# Tuning a Nanobody Against a Chloroperoxidase, Change by Change

The target is a non-heme chloroperoxidase from Actinomycetes, an enzyme of the alpha/beta-hydrolase fold. The binder is a nanobody of 113 residues, and both chains are numbered sequentially, without an antibody numbering scheme.

Target: MDTYASDLADLVEALDLTDLAVIGHSTGGGEVVRYAAQHGVGRVTKVITAGAVPPVMIKSDSNPDGSPIEVFDGIREGVLKDRSQFYQDLSVPFYGFNRDGAKVSQGLKDDFWRQGMLAGLTAAYDCVKAFSETDFTEDLKSLDVPIFIAQGDDDQIVPIHDAALKTIELVKHGTLKVYPGAPHGIAGDYQAELDADILAFLGS

Starting binder: QVQLVESGGGLVQPGRSLRLSCAASGYNIDYSYMAWYRQAPGKQRELVASIFLRDVTYYADSVKGRFTISRDNGKNTVYLQMNSLKPEDTAVYYCNVPFNRYWGQGTQVTVSS

All the structures are predicted, and each verdict on binding is likewise computed, not measured. Whether any of these designs binds in reality is unknown.

## The site

The target surface has two characters. One part is greasy, built from Val71, Ile75, Phe86, Leu90, Val92 and Pro93, with Gly74 among them. Around it lie polar and charged residues: Glu70, Asp89, Asn98, Arg99, Asp100, Asp65 and the stretch from Asp153 to Gln156.

In the starting model, the binder's CDR1 meets the target's Asn98 and Arg99 through Tyr27, Asn28 and Asp30, while its Tyr31 lies against Asp89, Val92, Pro93 and Asn98. CDR2 covers the greasy part with Phe52, Leu53 and Val56. In CDR3, Phe99 rests on target residues Gln156, Ile157 and Pro159, and Arg101 forms salt bridges with Asp65 and Asp162.

Each variant below is compared with the parent sequence, meaning the best design so far. A change is carried forward only when its variant is predicted to be better.

## L53I

Leu53 sits in CDR2, where it contacts the target's Phe86, Asp89, Leu90 and Pro93. This variant replaces it with isoleucine, which is equally greasy but branched closer to the backbone.

The variant is predicted to bind more weakly, so leucine stays. Ile53 no longer reaches Pro93, and neighboring Phe52 loses Leu90 and Pro93. The different branching probably fills this greasy surface less well.

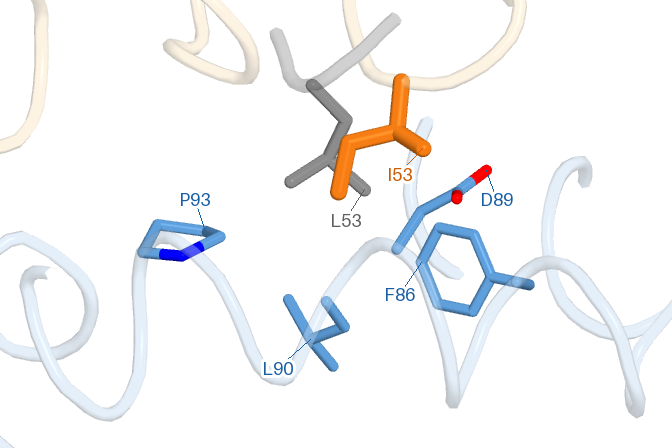
L53I beside target residues Phe86, Asp89, Leu90 and Pro93, with the old side chain in gray, the new one in orange and the target in blue. The close-ups each come from a single predicted structure, whose polar contacts are dashed; some don't hold up in repeat predictions, and the text doesn't count them.

## Y58A

Tyr58, near the end of CDR2, lies against the target's Glu70. The change to alanine removes the whole aromatic ring and its hydroxyl.

This variant is predicted to bind more tightly, and it becomes the parent sequence. Ala58 still touches Glu70, though Ser32 of the binder loses a hydrogen bond to Gln156. The gain may mean that a bulky ring is unnecessary beside this acidic residue, but the contacts alone don't account for it.

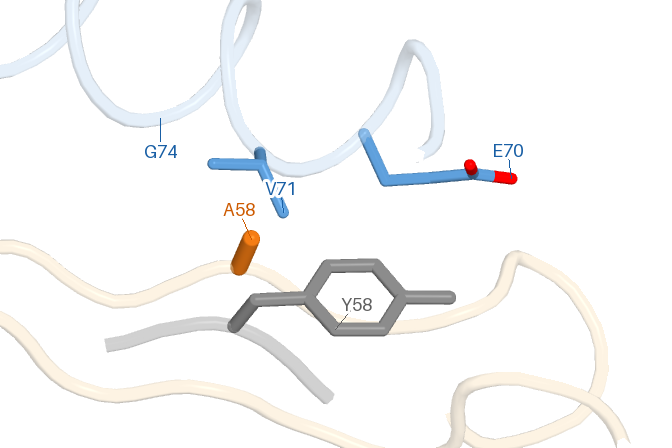
Y58A beside target residues Glu70, Val71 and Gly74.

## L53I, second test

The same change at position 53 is now made with Ala58 in place. Leu53 has the same four target neighbors as before: Phe86, Asp89, Leu90 and Pro93.

The modelled interaction gets much weaker, and the parent sequence keeps Leu53. This time isoleucine holds all four contacts, and Arg54 gains a salt bridge with the target's Asp82. Elsewhere, Ser32 loses its hydrogen bond to Arg99 and Phe99 loses Gln156. Side-chain shape again seems to matter, although the contacts at position 53 don't explain so large a drop.

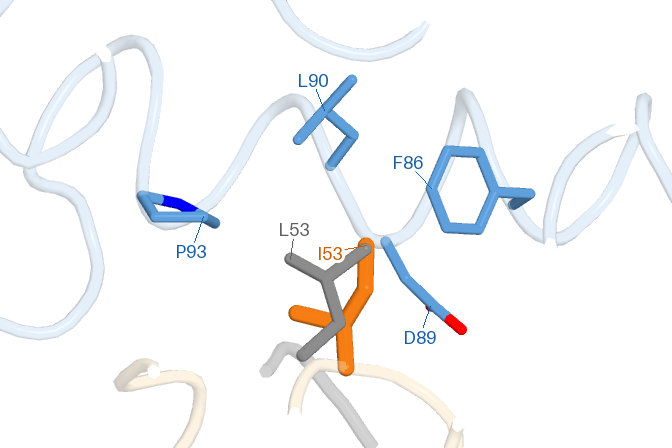
L53I in the Ala58 background, beside target residues Phe86, Asp89, Leu90 and Pro93.

## A58G

Ala58 makes a small contact with the target's Glu70. Glycine takes away the last side-chain carbon.

Predicted binding is about the same, and alanine is kept. Gly58 hardly meets Glu70, while the framework residue Leu47 moves into contact with it, and Arg54 loses its salt bridge with Asp89. The methyl group of alanine probably contributes little here.

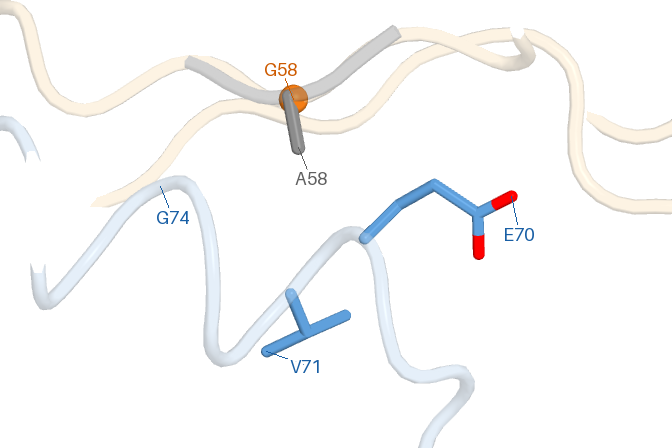
A58G beside target residues Glu70, Val71 and Gly74.

## Y33L and D55M

Two changes are made together. Tyr33, in CDR1, lies against the target's Val71. Asp55, in CDR2, forms a salt bridge with the target's Lys81.

The pair is predicted to improve binding, and both changes enter the parent sequence. Leu33 keeps the contact with Val71, while Met55 comes only marginally near Lys81, so that salt bridge is gone. Arg54 also loses its salt bridge with Asp89. In return, Ser32 hydrogen-bonds to Gln156 and Phe52 reaches Ile75. Added greasy character may help, but the two changes were never separated, so neither can claim the gain.

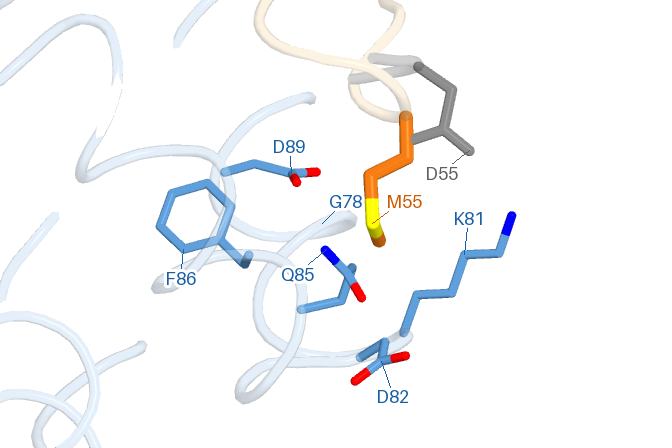
D55M beside target residues Gly78, Lys81, Asp82, Gln85, Phe86 and Asp89.

## D30S

Asp30, in CDR1, hydrogen-bonds to the target's Asn98 through its own backbone. Serine is smaller and carries no charge.

The variant is predicted to bind about as well as the parent sequence, which is left as it was. Ser30 makes the same backbone hydrogen bond, and Arg54 regains its salt bridge with Asp89. Since the backbone does the work at position 30, the identity of the side chain likely matters little.

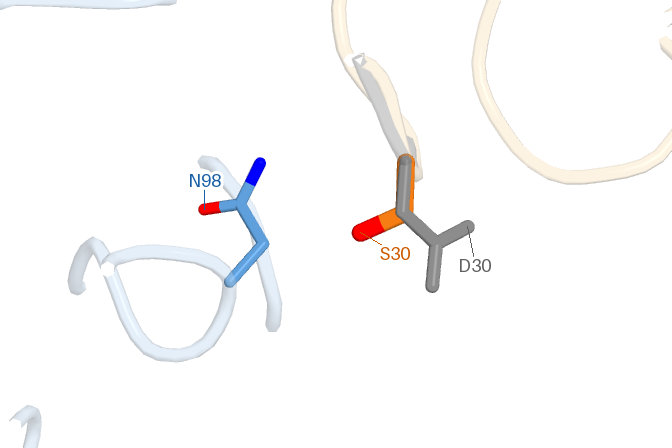
D30S beside target residue Asn98.

## N28Q

The side chain of Asn28 hydrogen-bonds to the backbone of the target's Asn98, and its backbone bonds to Arg99. Glutamine offers the same amide group on a longer chain.

No real difference in binding is predicted, and asparagine remains. Gln28 gives up the bond to Asn98 but gains a hydrogen bond to Asp100, and its backbone still bonds to Arg99. One polar contact appears to stand in for another.

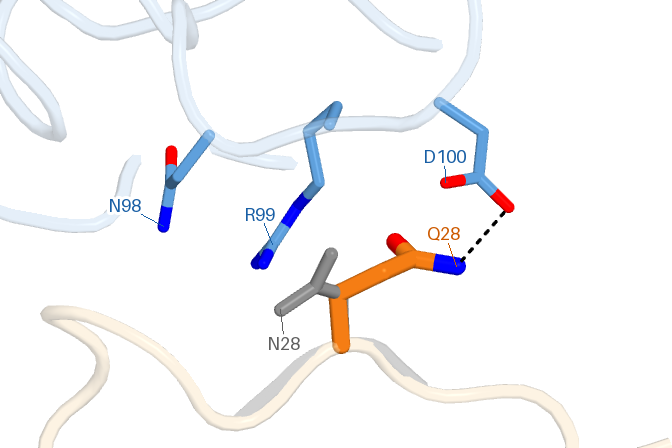
N28Q beside target residues Asn98, Arg99 and Asp100.

## F99W

Phe99 of the binder, in CDR3, rests on the target's Gln156, Ile157 and Pro159. Tryptophan is a larger aromatic residue that can also hydrogen-bond.

The modelled interaction is essentially unchanged, so phenylalanine stays. Trp99 adds contacts with Met57, Ser67 and Phe72, and its side chain hydrogen-bonds to the backbone of Gln156 and Ile157. These additions bring no predicted benefit; perhaps placing the larger ring has a cost that offsets them.

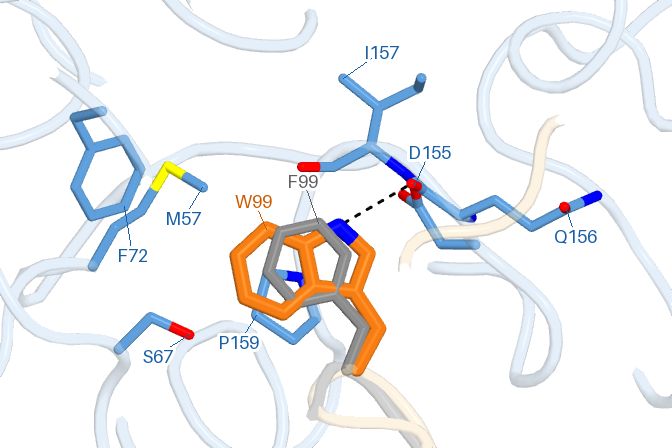
F99W beside target residues Met57, Ser67, Phe72, Asp155, Gln156, Ile157 and Pro159.

## Y31F and Y59I

Tyr31, in CDR1, contacts the target's Asp89, Val92, Pro93 and Asn98. Tyr59, in CDR2, only grazes Glu70. Phenylalanine removes the hydroxyl at position 31, and isoleucine removes the ring at position 59.

Together they are predicted to leave binding about where it was, and neither is adopted. Phe31 keeps all four contacts, while Ile59 has no lasting contact with the target. The simplest reading is that neither hydroxyl matters much, though opposing effects could cancel in a paired test.

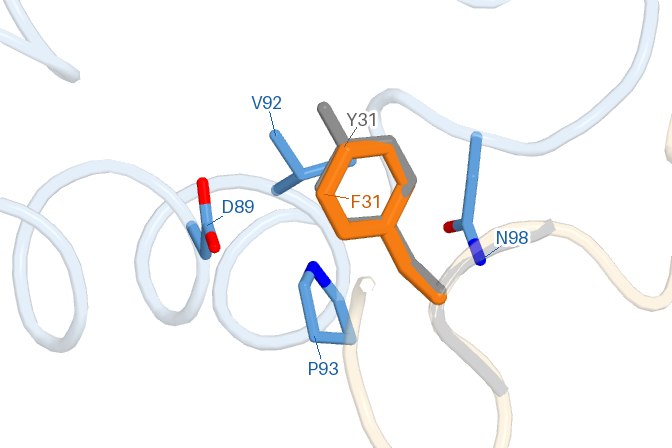
Y31F beside target residues Asp89, Val92, Pro93 and Asn98.

## L53F

Position 53 is tested again, this time with a larger, aromatic side chain. Leu53 still touches the target's Phe86, Asp89, Leu90 and Pro93.

Phenylalanine is predicted to impair binding, and the parent sequence stands. Phe53 meets the same four residues, but its surroundings suffer: Ser32 loses a hydrogen bond to Asn98, Phe52 loses Leu90 and Val56 loses Ile75. The bulkier ring probably crowds its neighbors.

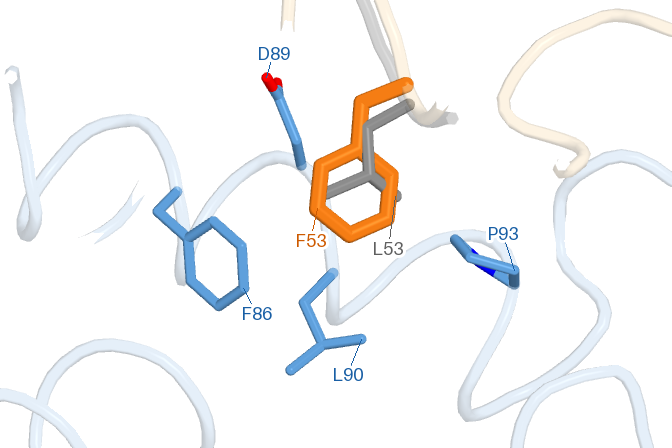
L53F beside target residues Phe86, Asp89, Leu90 and Pro93.

## Y27R and N28Y

Tyr27, in CDR1, hydrogen-bonds to the target's Arg99 and lies against it. Asn28 bonds to Asn98 through its side chain and to Arg99 through its backbone. This variant puts arginine at 27 and tyrosine at 28.

Predicted binding barely moves, and the parent sequence is retained. Arg27 forms a salt bridge with the target's Asp154, and Tyr28 lies against Asp100. Arg54 pairs with Asp89 once more, but Arg101 comes close to Lys166, which carries the same charge. New attractions seem to offset the lost ones, and the pair can't be untangled.

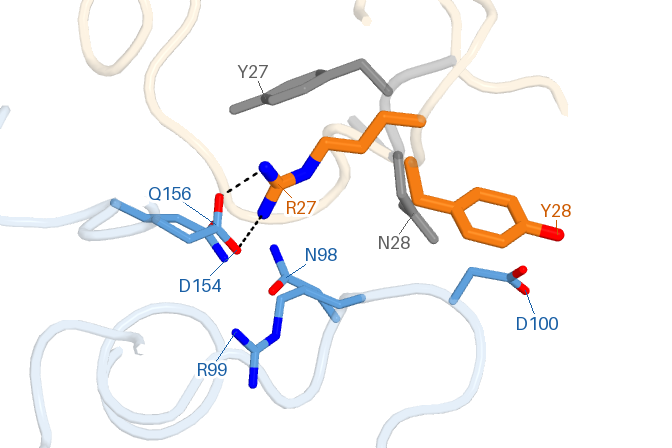
Y27R and N28Y beside target residues Asn98, Arg99, Asp100, Asp154 and Gln156.

## L33W

Leu33 contacts the target's Val71. Tryptophan is also greasy, but far larger.

The variant is predicted to bind more weakly, and leucine is kept. Trp33 still touches Val71, yet Ser32 loses its hydrogen bond to Gln156 and Phe52 loses Ile75. The extra size likely disturbs the residues around it.

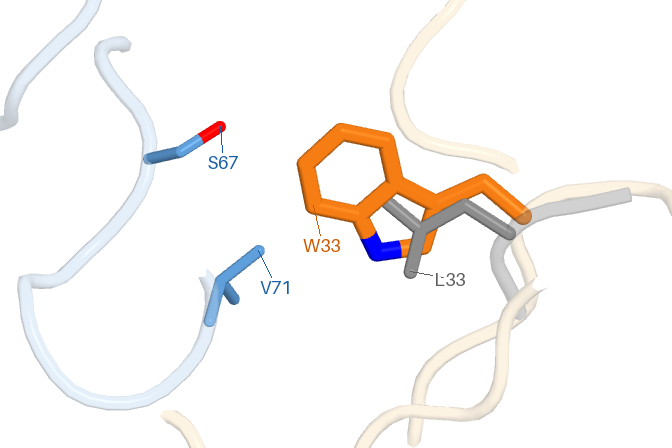
L33W beside target residues Ser67 and Val71.

## Y27E

This variant tests Tyr27 alone, with a negative charge. The tyrosine hydrogen-bonds to the target's Arg99 and lies against it.

The modelled interaction gets weaker, and tyrosine remains. Glu27 does form a salt bridge with Arg99, but it also sits near the target's Asp154, another negative charge. Repulsion there may cost more than the salt bridge returns.

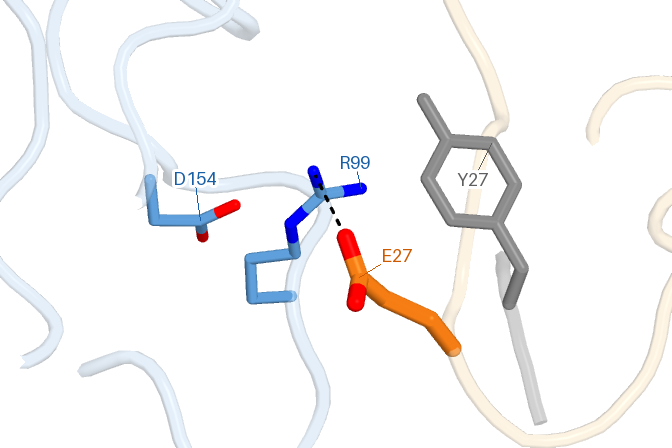
Y27E beside target residues Arg99 and Asp154.

## Y31H

Tyr31 contacts the target's Asp89, Val92, Pro93 and Asn98. Histidine keeps an aromatic ring, but a smaller and more polar one.

Binding is predicted to be about equal, and the parent sequence doesn't change. His31 keeps Asp89, Val92 and Pro93 and loses only Asn98. A flat aromatic ring may be enough at this position.

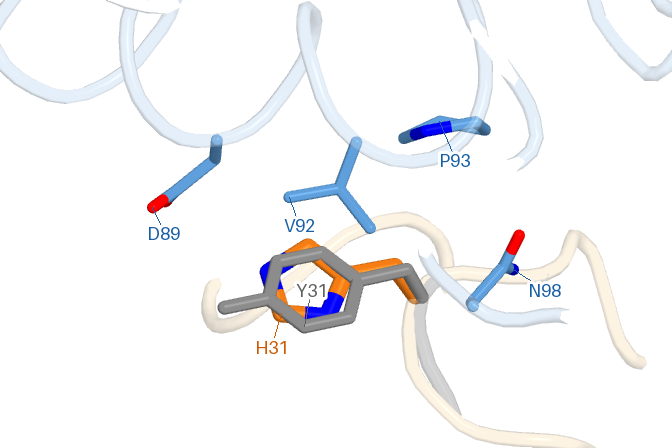
Y31H beside target residues Asp89, Val92, Pro93 and Asn98.

## N28L and L53G

Asn28 bonds to the target's Asn98 and Arg99, as before, and Leu53 covers Phe86, Asp89, Leu90 and Pro93. The variant places leucine at 28 and glycine, which has no side chain, at 53.

The pair is predicted to bind far more weakly, and both changes are dropped. Leu28 keeps its backbone hydrogen bond to Arg99 and touches Asp100, but Gly53 has no stable contact with the target, and Phe52 loses Ile75. The lost greasy contacts at 53 are a likely cause, though the share due to N28L is unknown.

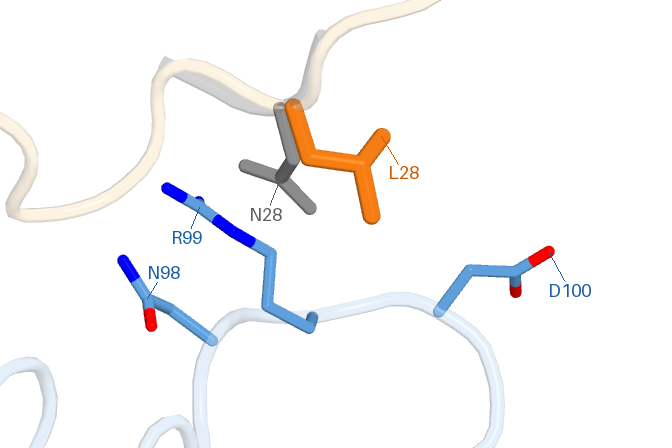
N28L beside target residues Asn98, Arg99 and Asp100.

## V56L

Val56, in CDR2, lies against the target's Gly74, Ile75 and Phe86. Leucine is one carbon longer.

This change is predicted to impair binding, so valine stays. Leu56 keeps Phe86 and gains Gly78, but loses both Gly74 and Ile75. The compact valine probably suits this spot better than the longer side chain.

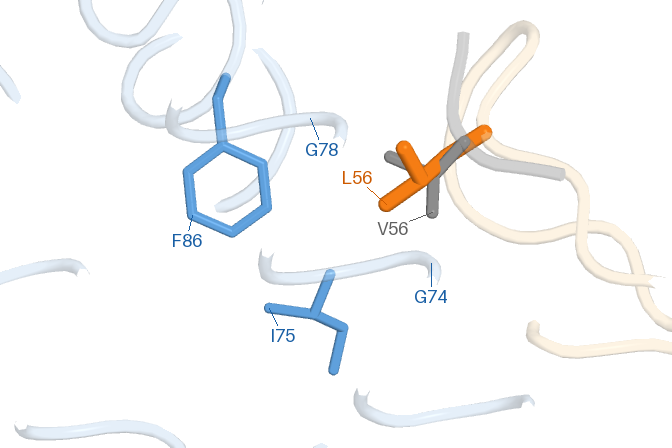
V56L beside target residues Gly74, Ile75, Gly78 and Phe86.

## P98M

Pro98 of the binder, in CDR3, has only a marginal contact with the target's Ser67. Methionine is longer, flexible and greasy.

The variant is predicted to be on a par with the parent sequence, which keeps proline. Met98 lies against Ser67, Pro68 and Val71, while Ser32 loses its hydrogen bond to the target's Asn98. The added greasy contact brings no predicted gain, perhaps because it is offset by that loss.

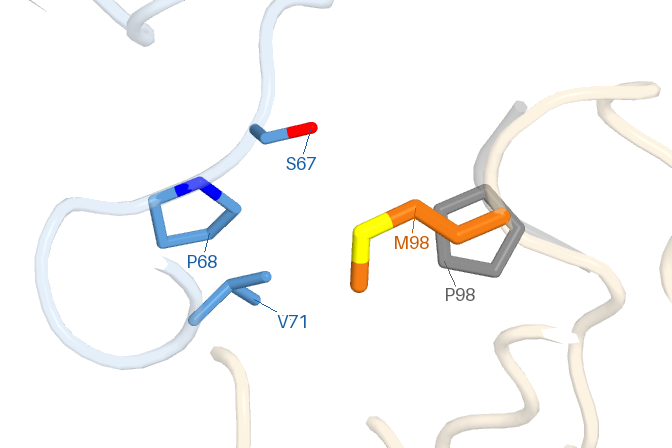
P98M beside target residues Ser67, Pro68 and Val71.

## P98N

The same proline, with its slight contact to Ser67, is now replaced by asparagine, which is small and polar.

The variant is predicted to bind more tightly, and P98N joins the parent sequence. The new side chain only skims the target's Asp155, Gln156, Pro159 and His161. Larger shifts occur beside it: the backbone of Phe99 hydrogen-bonds to His161, and the side chain of the binder's Asn100 bonds to the backbone of Asp65. Some contacts are lost, including Leu33 with Val71 and Ser32 with the target's Asn98. A polar residue may simply suit these mostly polar surroundings better.

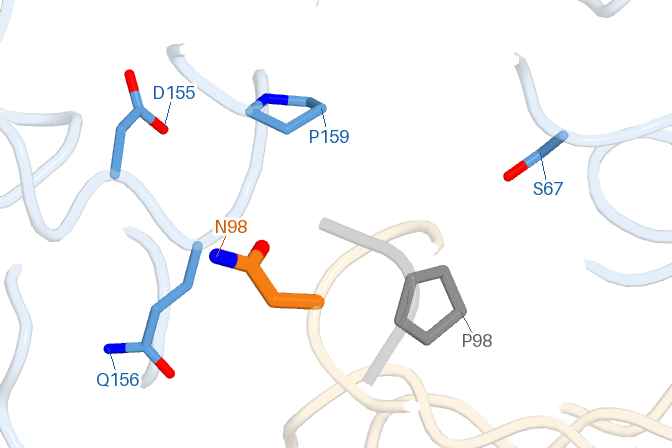
P98N beside target residues Ser67, Asp155, Gln156 and Pro159.

## The best design

The best design carries Y58A, Y33L, D55M and P98N. It is predicted to bind far more tightly than the starting sequence, and its interface is modelled with confidence.

Final binder: QVQLVESGGGLVQPGRSLRLSCAASGYNIDYSLMAWYRQAPGKQRELVASIFLRMVTAYADSVKGRFTISRDNGKNTVYLQMNSLKPEDTAVYYCNVNFNRYWGQGTQVTVSS

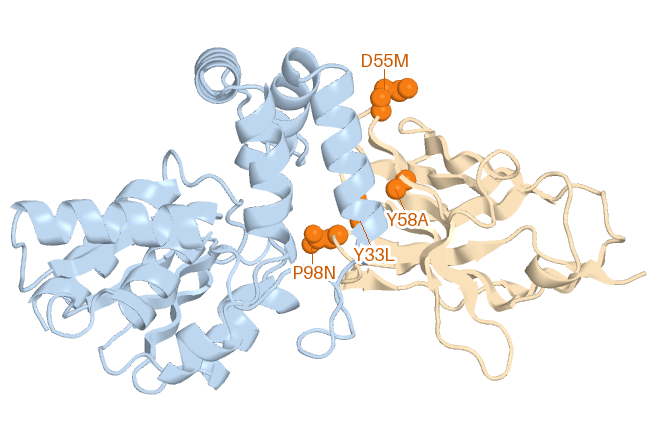
The whole final complex, with the target in pale blue, the binder in pale orange and the side chains that differ from the start as orange spheres.

## What this target wants from a binder

The predictions favor a close-fitting greasy center in CDR2. Position 53 is the clearest case: leucine is preferred over isoleucine and phenylalanine, and the one variant with glycine there, which also changed position 28, fares far worse. Position 56 favors compact valine over leucine. At both, matching the shape of the surface around Phe86 matters more than adding bulk.

Position 33 accepts leucine against Val71 but not the larger tryptophan. Leucine arrived there together with Met55, so the merit of each remains open. Position 58 favors a small residue, with alanine and glycine about equal.

In CDR1, position 31 tolerates tyrosine, histidine and, in a paired test, phenylalanine, so an aromatic ring is a safe choice; nothing else was tried. Positions 28 and 30 are forgiving toward polar replacements, and the backbone supplies part of their bonding. At position 27, avoid a negative charge near Asp154.

In CDR3, position 99 accepts either phenylalanine or tryptophan, while position 98 favors polar asparagine over proline and methionine.

Finally, don't judge a variant by counting its salt bridges. The one between Arg54 and the target's Asp89 disappears in an improved variant and returns in one that is predicted to be worse. Here the predictions favor good fit over extra charge pairs or larger side chains.